# Designing a minibinder against a GntR family regulator

The target, a GntR family transcriptional regulator from Aggregatilinea, presents a mostly helical surface where acidic and basic side chains lie among nonpolar patches. A binder has to cover those patches while compensating any charged group it takes out of water. All structures and binding outcomes here come from computation, not experiment.

Target sequence: MSLSQNNGKITFVSFTDECYARIQSDILDGRMRWGERVDVTTLAAEYGVSRSPIVKAIERLAHEGLIEIIPNKGSYVRAPTRKDIVEVTEIRFAVEALNVELAYEKQKDRLLERLAEQDRTIAVFEERGEEIPEDVFLAYDRDFHWTFALAADNSRLLNIIDVNRNQVELFRIRTYSRDKAKQSITRHRTIVEHLHHDQLADAVRVLRQHIYEVGEFAIETVVIQSQ

Starting binder, 89 residues: MKKTKEEILKEKEELAAKAIKNYIYEYLRIMEKLKRKLAEVGGGDKKKKPKPIEVFIIQLKILLNQAAFEIYIIFGGNDEEILEFINKL

In silico complex, binder last:
Amino acid sequence: MSLSQNNGKITFVSFTDECYARIQSDILDGRMRWGERVDVTTLAAEYGVSRSPIVKAIERLAHEGLIEIIPNKGSYVRAPTRKDIVEVTEIRFAVEALNVELAYEKQKDRLLERLAEQDRTIAVFEERGEEIPEDVFLAYDRDFHWTFALAADNSRLLNIIDVNRNQVELFRIRTYSRDKAKQSITRHRTIVEHLHHDQLADAVRVLRQHIYEVGEFAIETVVIQSQ
Amino acid sequence: MKKTKEEILKEKEELAAKAIKNYIYEYLRIMEKLKRKLAEVGGGDKKKKPKPIEVFIIQLKILLNQAAFEIYIIFGGNDEEILEFINKL
Repeated sequence: MSLSQNNGKITFVSFTDECYARIQSDILDGRMRWGERVDVTTLAAEYGVSRSPIVKAIERLAHEGLIEIIPNKGSYVRAPTRKDIVEVTEIRFAVEALNVELAYEKQKDRLLERLAEQDRTIAVFEERGEEIPEDVFLAYDRDFHWTFALAADNSRLLNIIDVNRNQVELFRIRTYSRDKAKQSITRHRTIVEHLHHDQLADAVRVLRQHIYEVGEFAIETVVIQSQ
Repeated sequence: MKKTKEEILKEKEELAAKAIKNYIYEYLRIMEKLKRKLAEVGGGDKKKKPKPIEVFIIQLKILLNQAAFEIYIIFGGNDEEILEFINKL
């Protein structure tokens, strides 16, 4: 349902939206395995809805690369390939560098204020001598990169990032480790420090190195070599 | 091709509506994770680990702050346009 200004009605979350969110979450968080059948009848019974919203949710997830629909056989959780990771990383390498440059040039103060707010959210755990919870880190990491995309103020650039967003999130979740999270936080803080000192070229260089490191680790981690 | 001021505003509102829907999806996911963690009965080592409720609250703060930032950026910080959009929700 799209927002309509003419009728004054608010937008509601549909049954399709709820089905989409639950199936997406199950895939991203690993509760559904690679190649697992996504059975419409089973999900309809489990969710207490008709088949139609389930089918629509599956079609969306297939368009977004999380599900593969095989005609006359069914729908399956799509396993990411080495090629997926390489291609997404190549896009990120170029596109996110441009995001940083544009965001800094167009909206430096808003950008830095938002990034500082993000850092304070995770710093609370460090101040208490606590480990940063996985879910908190994952949200922080996603939002850090998305913030540059938003502040870059370039809708075509944003669209390129948006179409790959589910796969990037999948790789983020499936490559999570405590040590890599600490490394990412360090890289993020280095990038922000360079931006505070008007060292844009250095910020971009660190970002590119960070994206490369994440991509190489994702190839090693997500693509199952023994299989 | 030149867009009217009204056409530009409508595009901003469509982007904001899409963004809100995506944040609703993330909220539903956070809720599901909390339900699963609350269903986990038994002793974990509470030292150095925040409680599931604390993690949930922090995830909501992260979610709401990012949503606010995205809406603000979409409208270029124009308070009047943001308020008008909110009143249409």

Each round mutates the running best, initially the starting binder. Residues belong to the binder unless labelled as the target's.

## Round 1: E13L+K33R+K37R+L89R

K33 forms salt bridges with target D29 and D135, and K37 with the latter; E13 and L89 contribute little contact. With these mutations, the binder is predicted to rank below the running best. R33 keeps only target D29 and R37 has no stable partner, suggesting that lysine fits this acidic patch better.

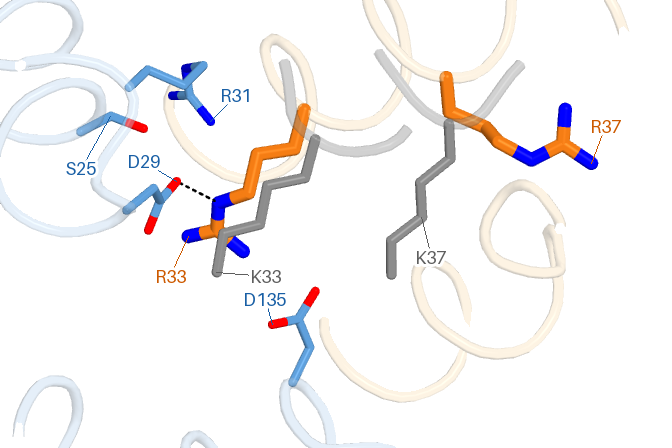
K33R+K37R near target D29 and D135, with old side chains gray, new ones orange and target residues blue. The close-ups each come from a single predicted structure, whose polar contacts are dashed; the text follows the consensus of the predictions, so the two can differ.

## Round 2: K10E+Y25L+E32K+L89T

Y25 hydrogen-bonds to target D17 and R60 and lies against target Y20 and A21; the other positions make little or no contact. Predicted affinity is conserved. L25 retains only packing with target D17, while K32 reaches target R22 and T89 target F12. The tyrosine seems dispensable, although the new contacts may offset its loss.

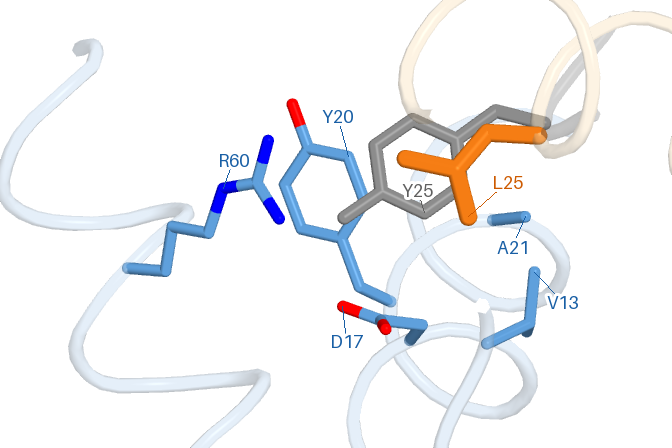
Y25L near target D17, Y20, A21 and R60.

## Round 3: N22K+E32Y+Q66S

Q66 hydrogen-bonds to target R114 and T147, while N22 grazes target R165 and E32 target R31. Modelled target engagement is comparable to the running best. K22 pairs with target D162, Y32 hydrogen-bonds to target D26, and S66 to target D143 and W146. Losses elsewhere, including K18's salt bridge, may cancel these gains.

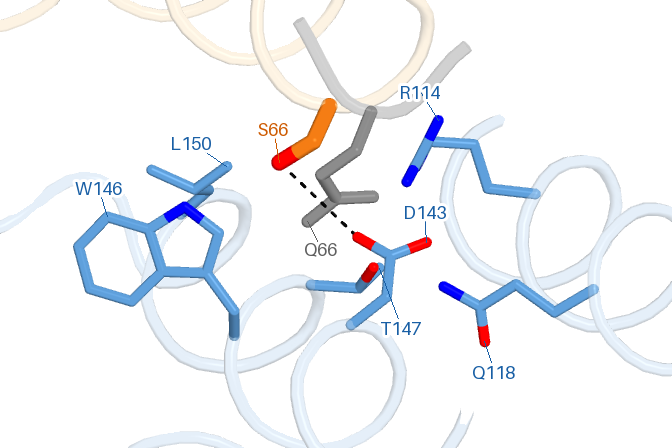
Q66S near target R114, D143, W146 and T147.

## Round 4: I58V+Q66S+D79E

I58 rests on target F125 and V136, Q66 bonds to target R114 and T147, and D79 has no lasting partner. With these changes, binding is expected to stay about the same. V58 keeps the same neighbours and S66 bonds to target D143, so smaller side chains appear adequate.

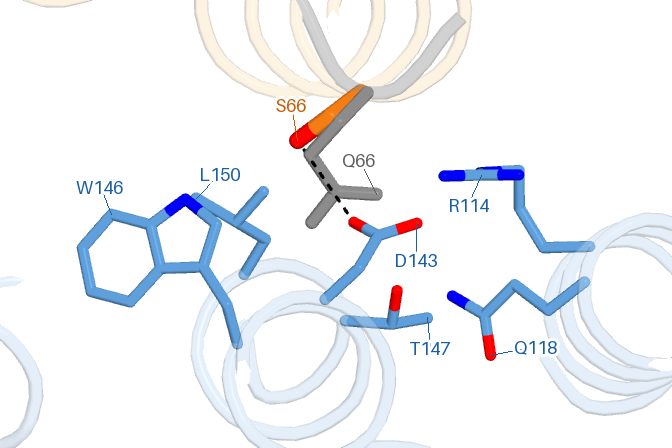
Q66S with target R114, D143 and T147.

## Round 5: Y25Q+L28R+E32Y+Q66S

L28 lies against target E18 and A21, while Y25, E32 and Q66 hold the contacts described above. The mutant is predicted to rank above the running best as a binder, and replaces it.

Q25 hydrogen-bonds to the backbone of target D17, and R28 forms a salt bridge with its carboxylate. Y32 covers target R22, S25 and D26, and S66 bonds to target D143. Since E32Y+Q66S brings no net gain in round 3, the polar pair around target D17 is a plausible cause, though it is not tested alone.

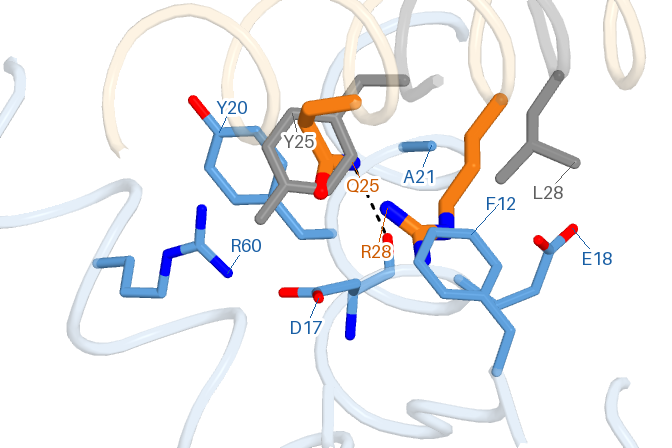
Y25Q+L28R near target D17, E18, Y20 and A21.

## Round 6: Q25K+V55I+F69L+L89K

F69 sits among target R110, R114, T147, L150 and A151. Q25 bonds to target D17, V55 touches target P133 and V136, and L89 meets target L3. Predicted affinity is severely compromised. The variant cannot be placed reliably, so contacts offer no explanation; losing the broad aromatic ring is one possibility.

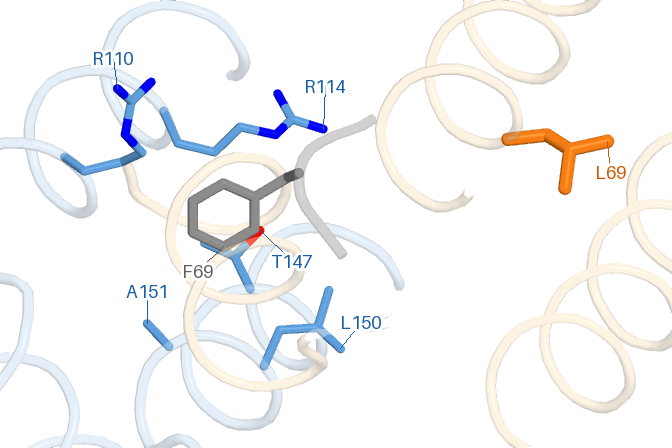
F69L, laid onto the earlier design's pose, near target R114, T147 and L150.

## Round 7: K33P+V55I+S66R+Y72F

K33 bridges target D29 and D135, V55 touches target P133 and V136, S66 bonds to target D143, and Y72 leans on target R110. Modelled engagement is greatly reduced, and no trustworthy binding geometry emerges. Proline could disrupt helix 1 and arginine could crowd position 66. V55I, shared with round 6, is also suspect.

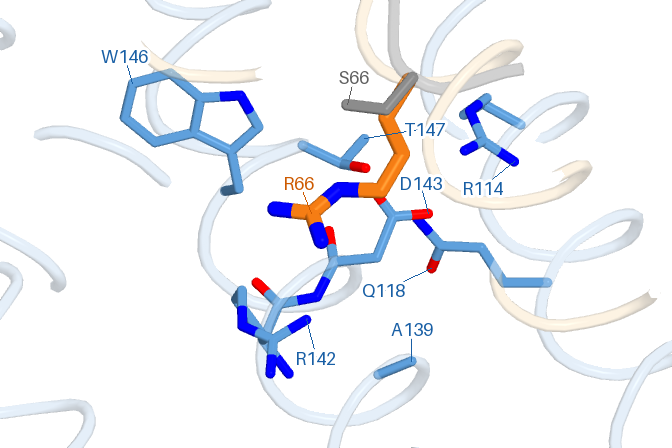
S66R, laid onto the earlier design's pose, near target R114, R142 and D143.

## Round 8: E13Q+K51R+I58V

K51 pairs with target E130, I58 contacts target F125 and V136, and E13 has no regular partner. If these mutations are introduced, binding is predicted to change little. R51 loses the salt bridge, which therefore seems to matter little, and V58 again preserves the packing.

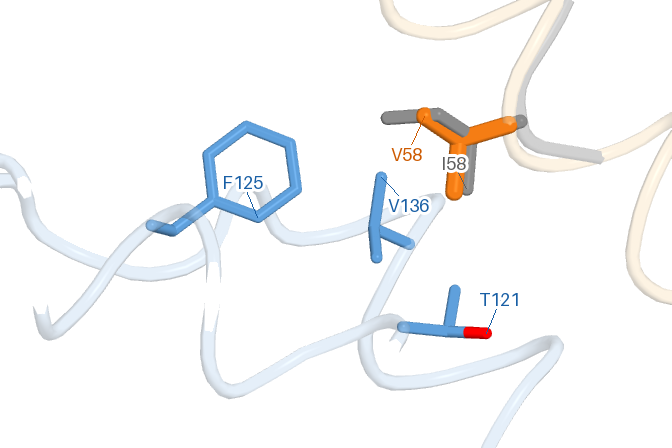
I58V near target F125 and V136.

## Round 9: N22K+P52I+Y72E

Y72 lies against target R110, while N22 and P52 lack steady contacts. This variant is predicted to bind better and becomes the running best. E72 keeps the packing and adds a salt bridge to target R110, K22 pairs with target D162, and I52 stays unengaged. Charge matching probably helps, but no mutation is isolated, and N22K also appears in the neutral round 3.

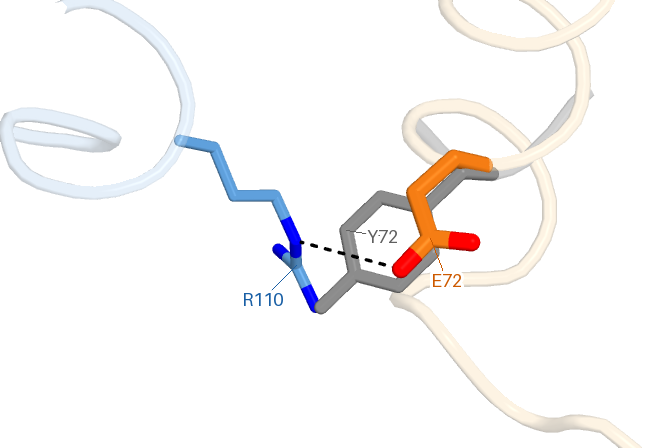
Y72E beside target R110.

## Round 10: R28V+Q59E+I62K+N65L

R28 pairs with target D17, Q59 touches target D135, I62 fits against target T121, A139 and D143, and N65 hydrogen-bonds to target E117. The mutations compromise predicted affinity. V28 and L65 give up their polar bonds, E59 puts negative charge beside target D135, and K62 brings charge into a partly nonpolar site. Any of these could contribute.

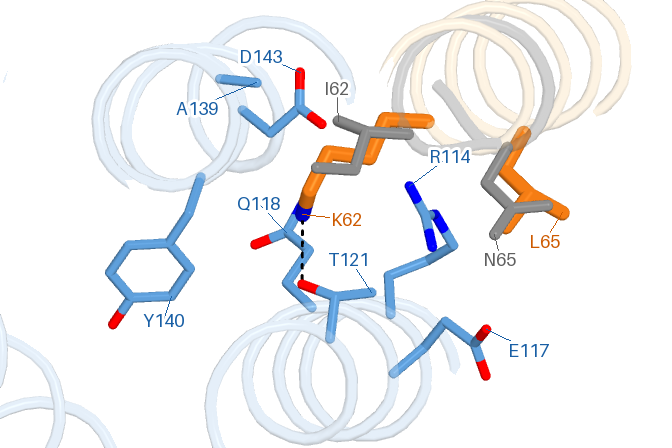
I62K+N65L near target E117, T121, A139 and D143.

## Round 11: R29A+K33Y+Q59H+I62M

R29 pairs with target E169 and K33 with target D29 and D135; Q59 touches target D135 and I62 target A139. Computed engagement is reduced. A29 and Y33 cannot form those salt bridges, and K37 loses its own. H59 and M62 both pack against target A139, so lost charge pairing seems the likelier cause.

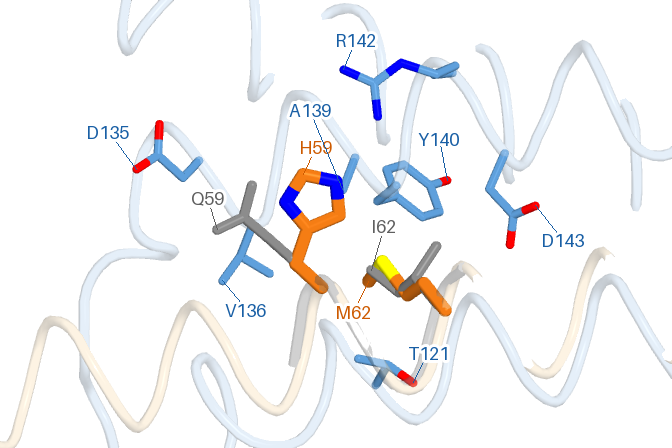
I62M+Q59H near target T121, D135 and A139.

## Round 12: R28L+M31T+I58V

R28 pairs with target D17, I58 rests on target F125 and V136, and M31 has no stable contact. Binding is expected to hold about level. L28 packs against target V13 and D17, V58 keeps its neighbours, and T31 remains free. Packing can apparently stand in for the salt bridge, which argues against crediting R28 alone for round 5.

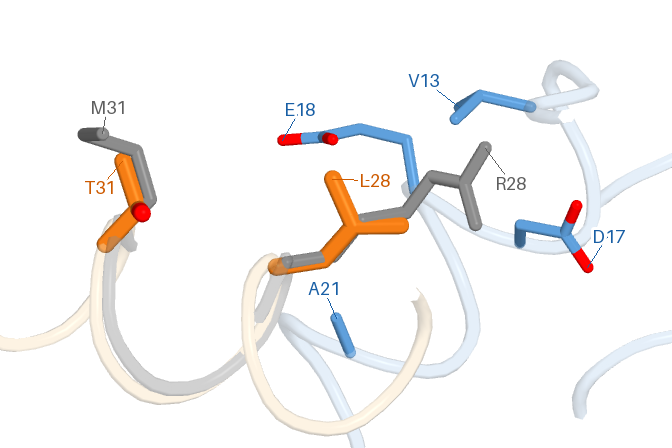
R28L+M31T with target V13, D17 and E18.

## Round 13: R28K+Y32K+E54V+E70L

R28 pairs with target D17 and E54 with target R128; Y32 covers target R22, S25 and D26, and E70 touches target L150. The mutant is expected to rank below the running best. K28 switches to target E18 and L70 keeps its contact, but K32 only brushes the surface and V54 disengages. The lost ring and lost acidic partner are plausible causes.

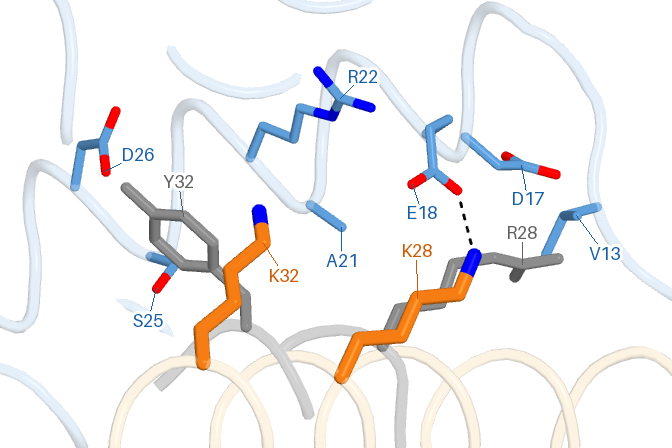
Y32K+R28K near target D17, E18, R22 and D26.

## Round 14: E54D+Q59N+I62Y+G76W

E54 pairs with target R128, Q59 touches target D135, I62 sits on target T121, A139 and D143, and G76 skims target R110. Predicted affinity falls. The shorter D54 loses its salt bridge, and N59 and W76 make only glancing contact. Y62 reaches additional residues, but its bulk may shift the interface, since E26 loses target R142.

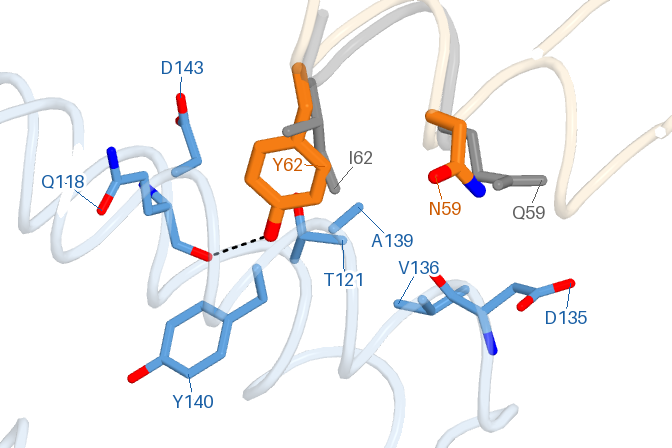
I62Y+Q59N near target Q118, T121, D135 and A139.

## Round 15: R28Y+Y32W+R36L

R28 pairs with target D17, Y32 hydrogen-bonds to target D26, and R36 bridges target D26 and D29. Modelled engagement is comparable to the running best. Y28 spreads over target V13, D17 and E18, W32 preserves the hydrogen bond, and L36 rests on target R31. These arginine salt bridges appear replaceable.

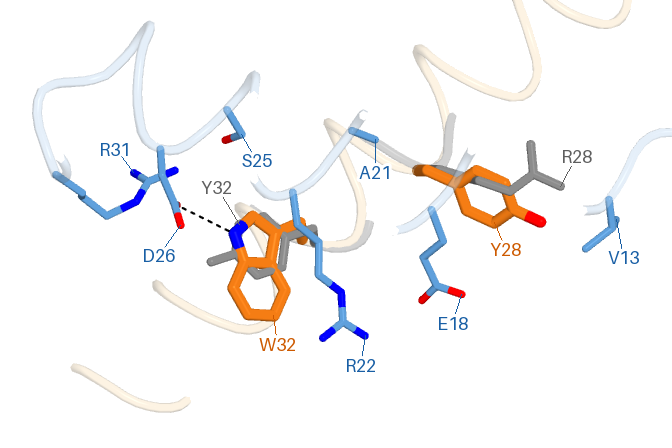
R28Y+Y32W near target V13, E18, R22 and D26.

## Round 16: V55T+K61I+N65K+I73M

V55 contacts target P133 and V136, K61 grazes target T121, N65 bonds to target E117, and I73 meets target Q107, L150 and D153. Binding is predicted to stay about the same. K65 forms a salt bridge with target E117 and M73 packs much as before, perhaps offsetting the looser T55. I61 makes no lasting contact.

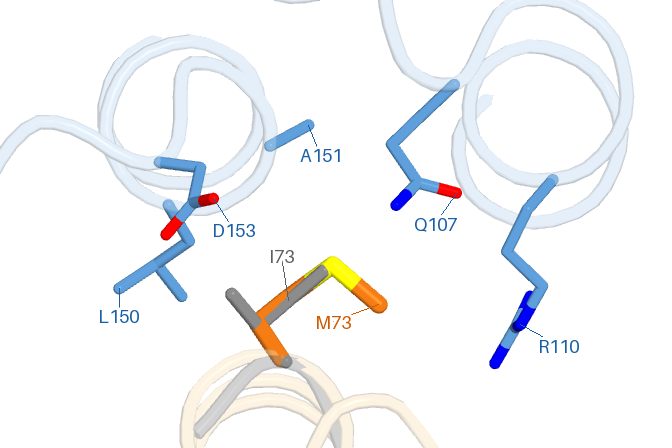
I73M near target Q107, L150, A151 and D153.

## What this target wants from a binder

The best design overall comes from round 9 and carries N22K+Y25Q+L28R+E32Y+P52I+Q66S+Y72E. It is predicted to bind better than the start, with a confidently modelled interface.

Final sequence: MKKTKEEILKEKEELAAKAIKKYIQEYRRIMYKLKRKLAEVGGGDKKKKPKIIEVFIIQLKILLNSAAFEIEIIFGGNDEEILEFINKL

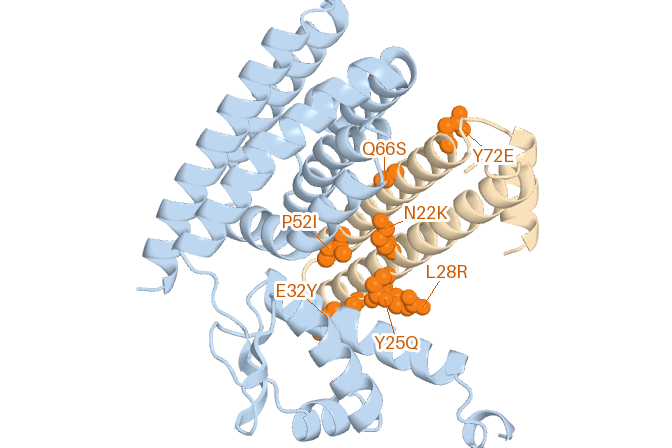
The final complex, with the target pale blue, the binder pale orange and side chains that differ from the start as orange spheres.

Along helix 1, the predictions favor positive side chains facing the target's acids: K22 at target D162, R29 at target E169, and K33 and K37 at target D135. They also favor glutamine at 25 together with a hydrogen-bonding aromatic at 32. Position 28 accepts arginine, leucine or tyrosine.

Along helix 2, they favor a nonpolar strip of V55, isoleucine or valine at 58, I62, F69, and isoleucine or methionine at 73. Glutamates at 54 and 72 meet target R128 and R110, while polar side chains at 65 and 66 meet target E117 and D143.

The predictions disfavor combinations that remove the rings at 32 or 69, replace K33 or E54, alter Q59 and I62 together, or include V55I or S66R. Every round changes several residues, so each of these preferences remains an inference.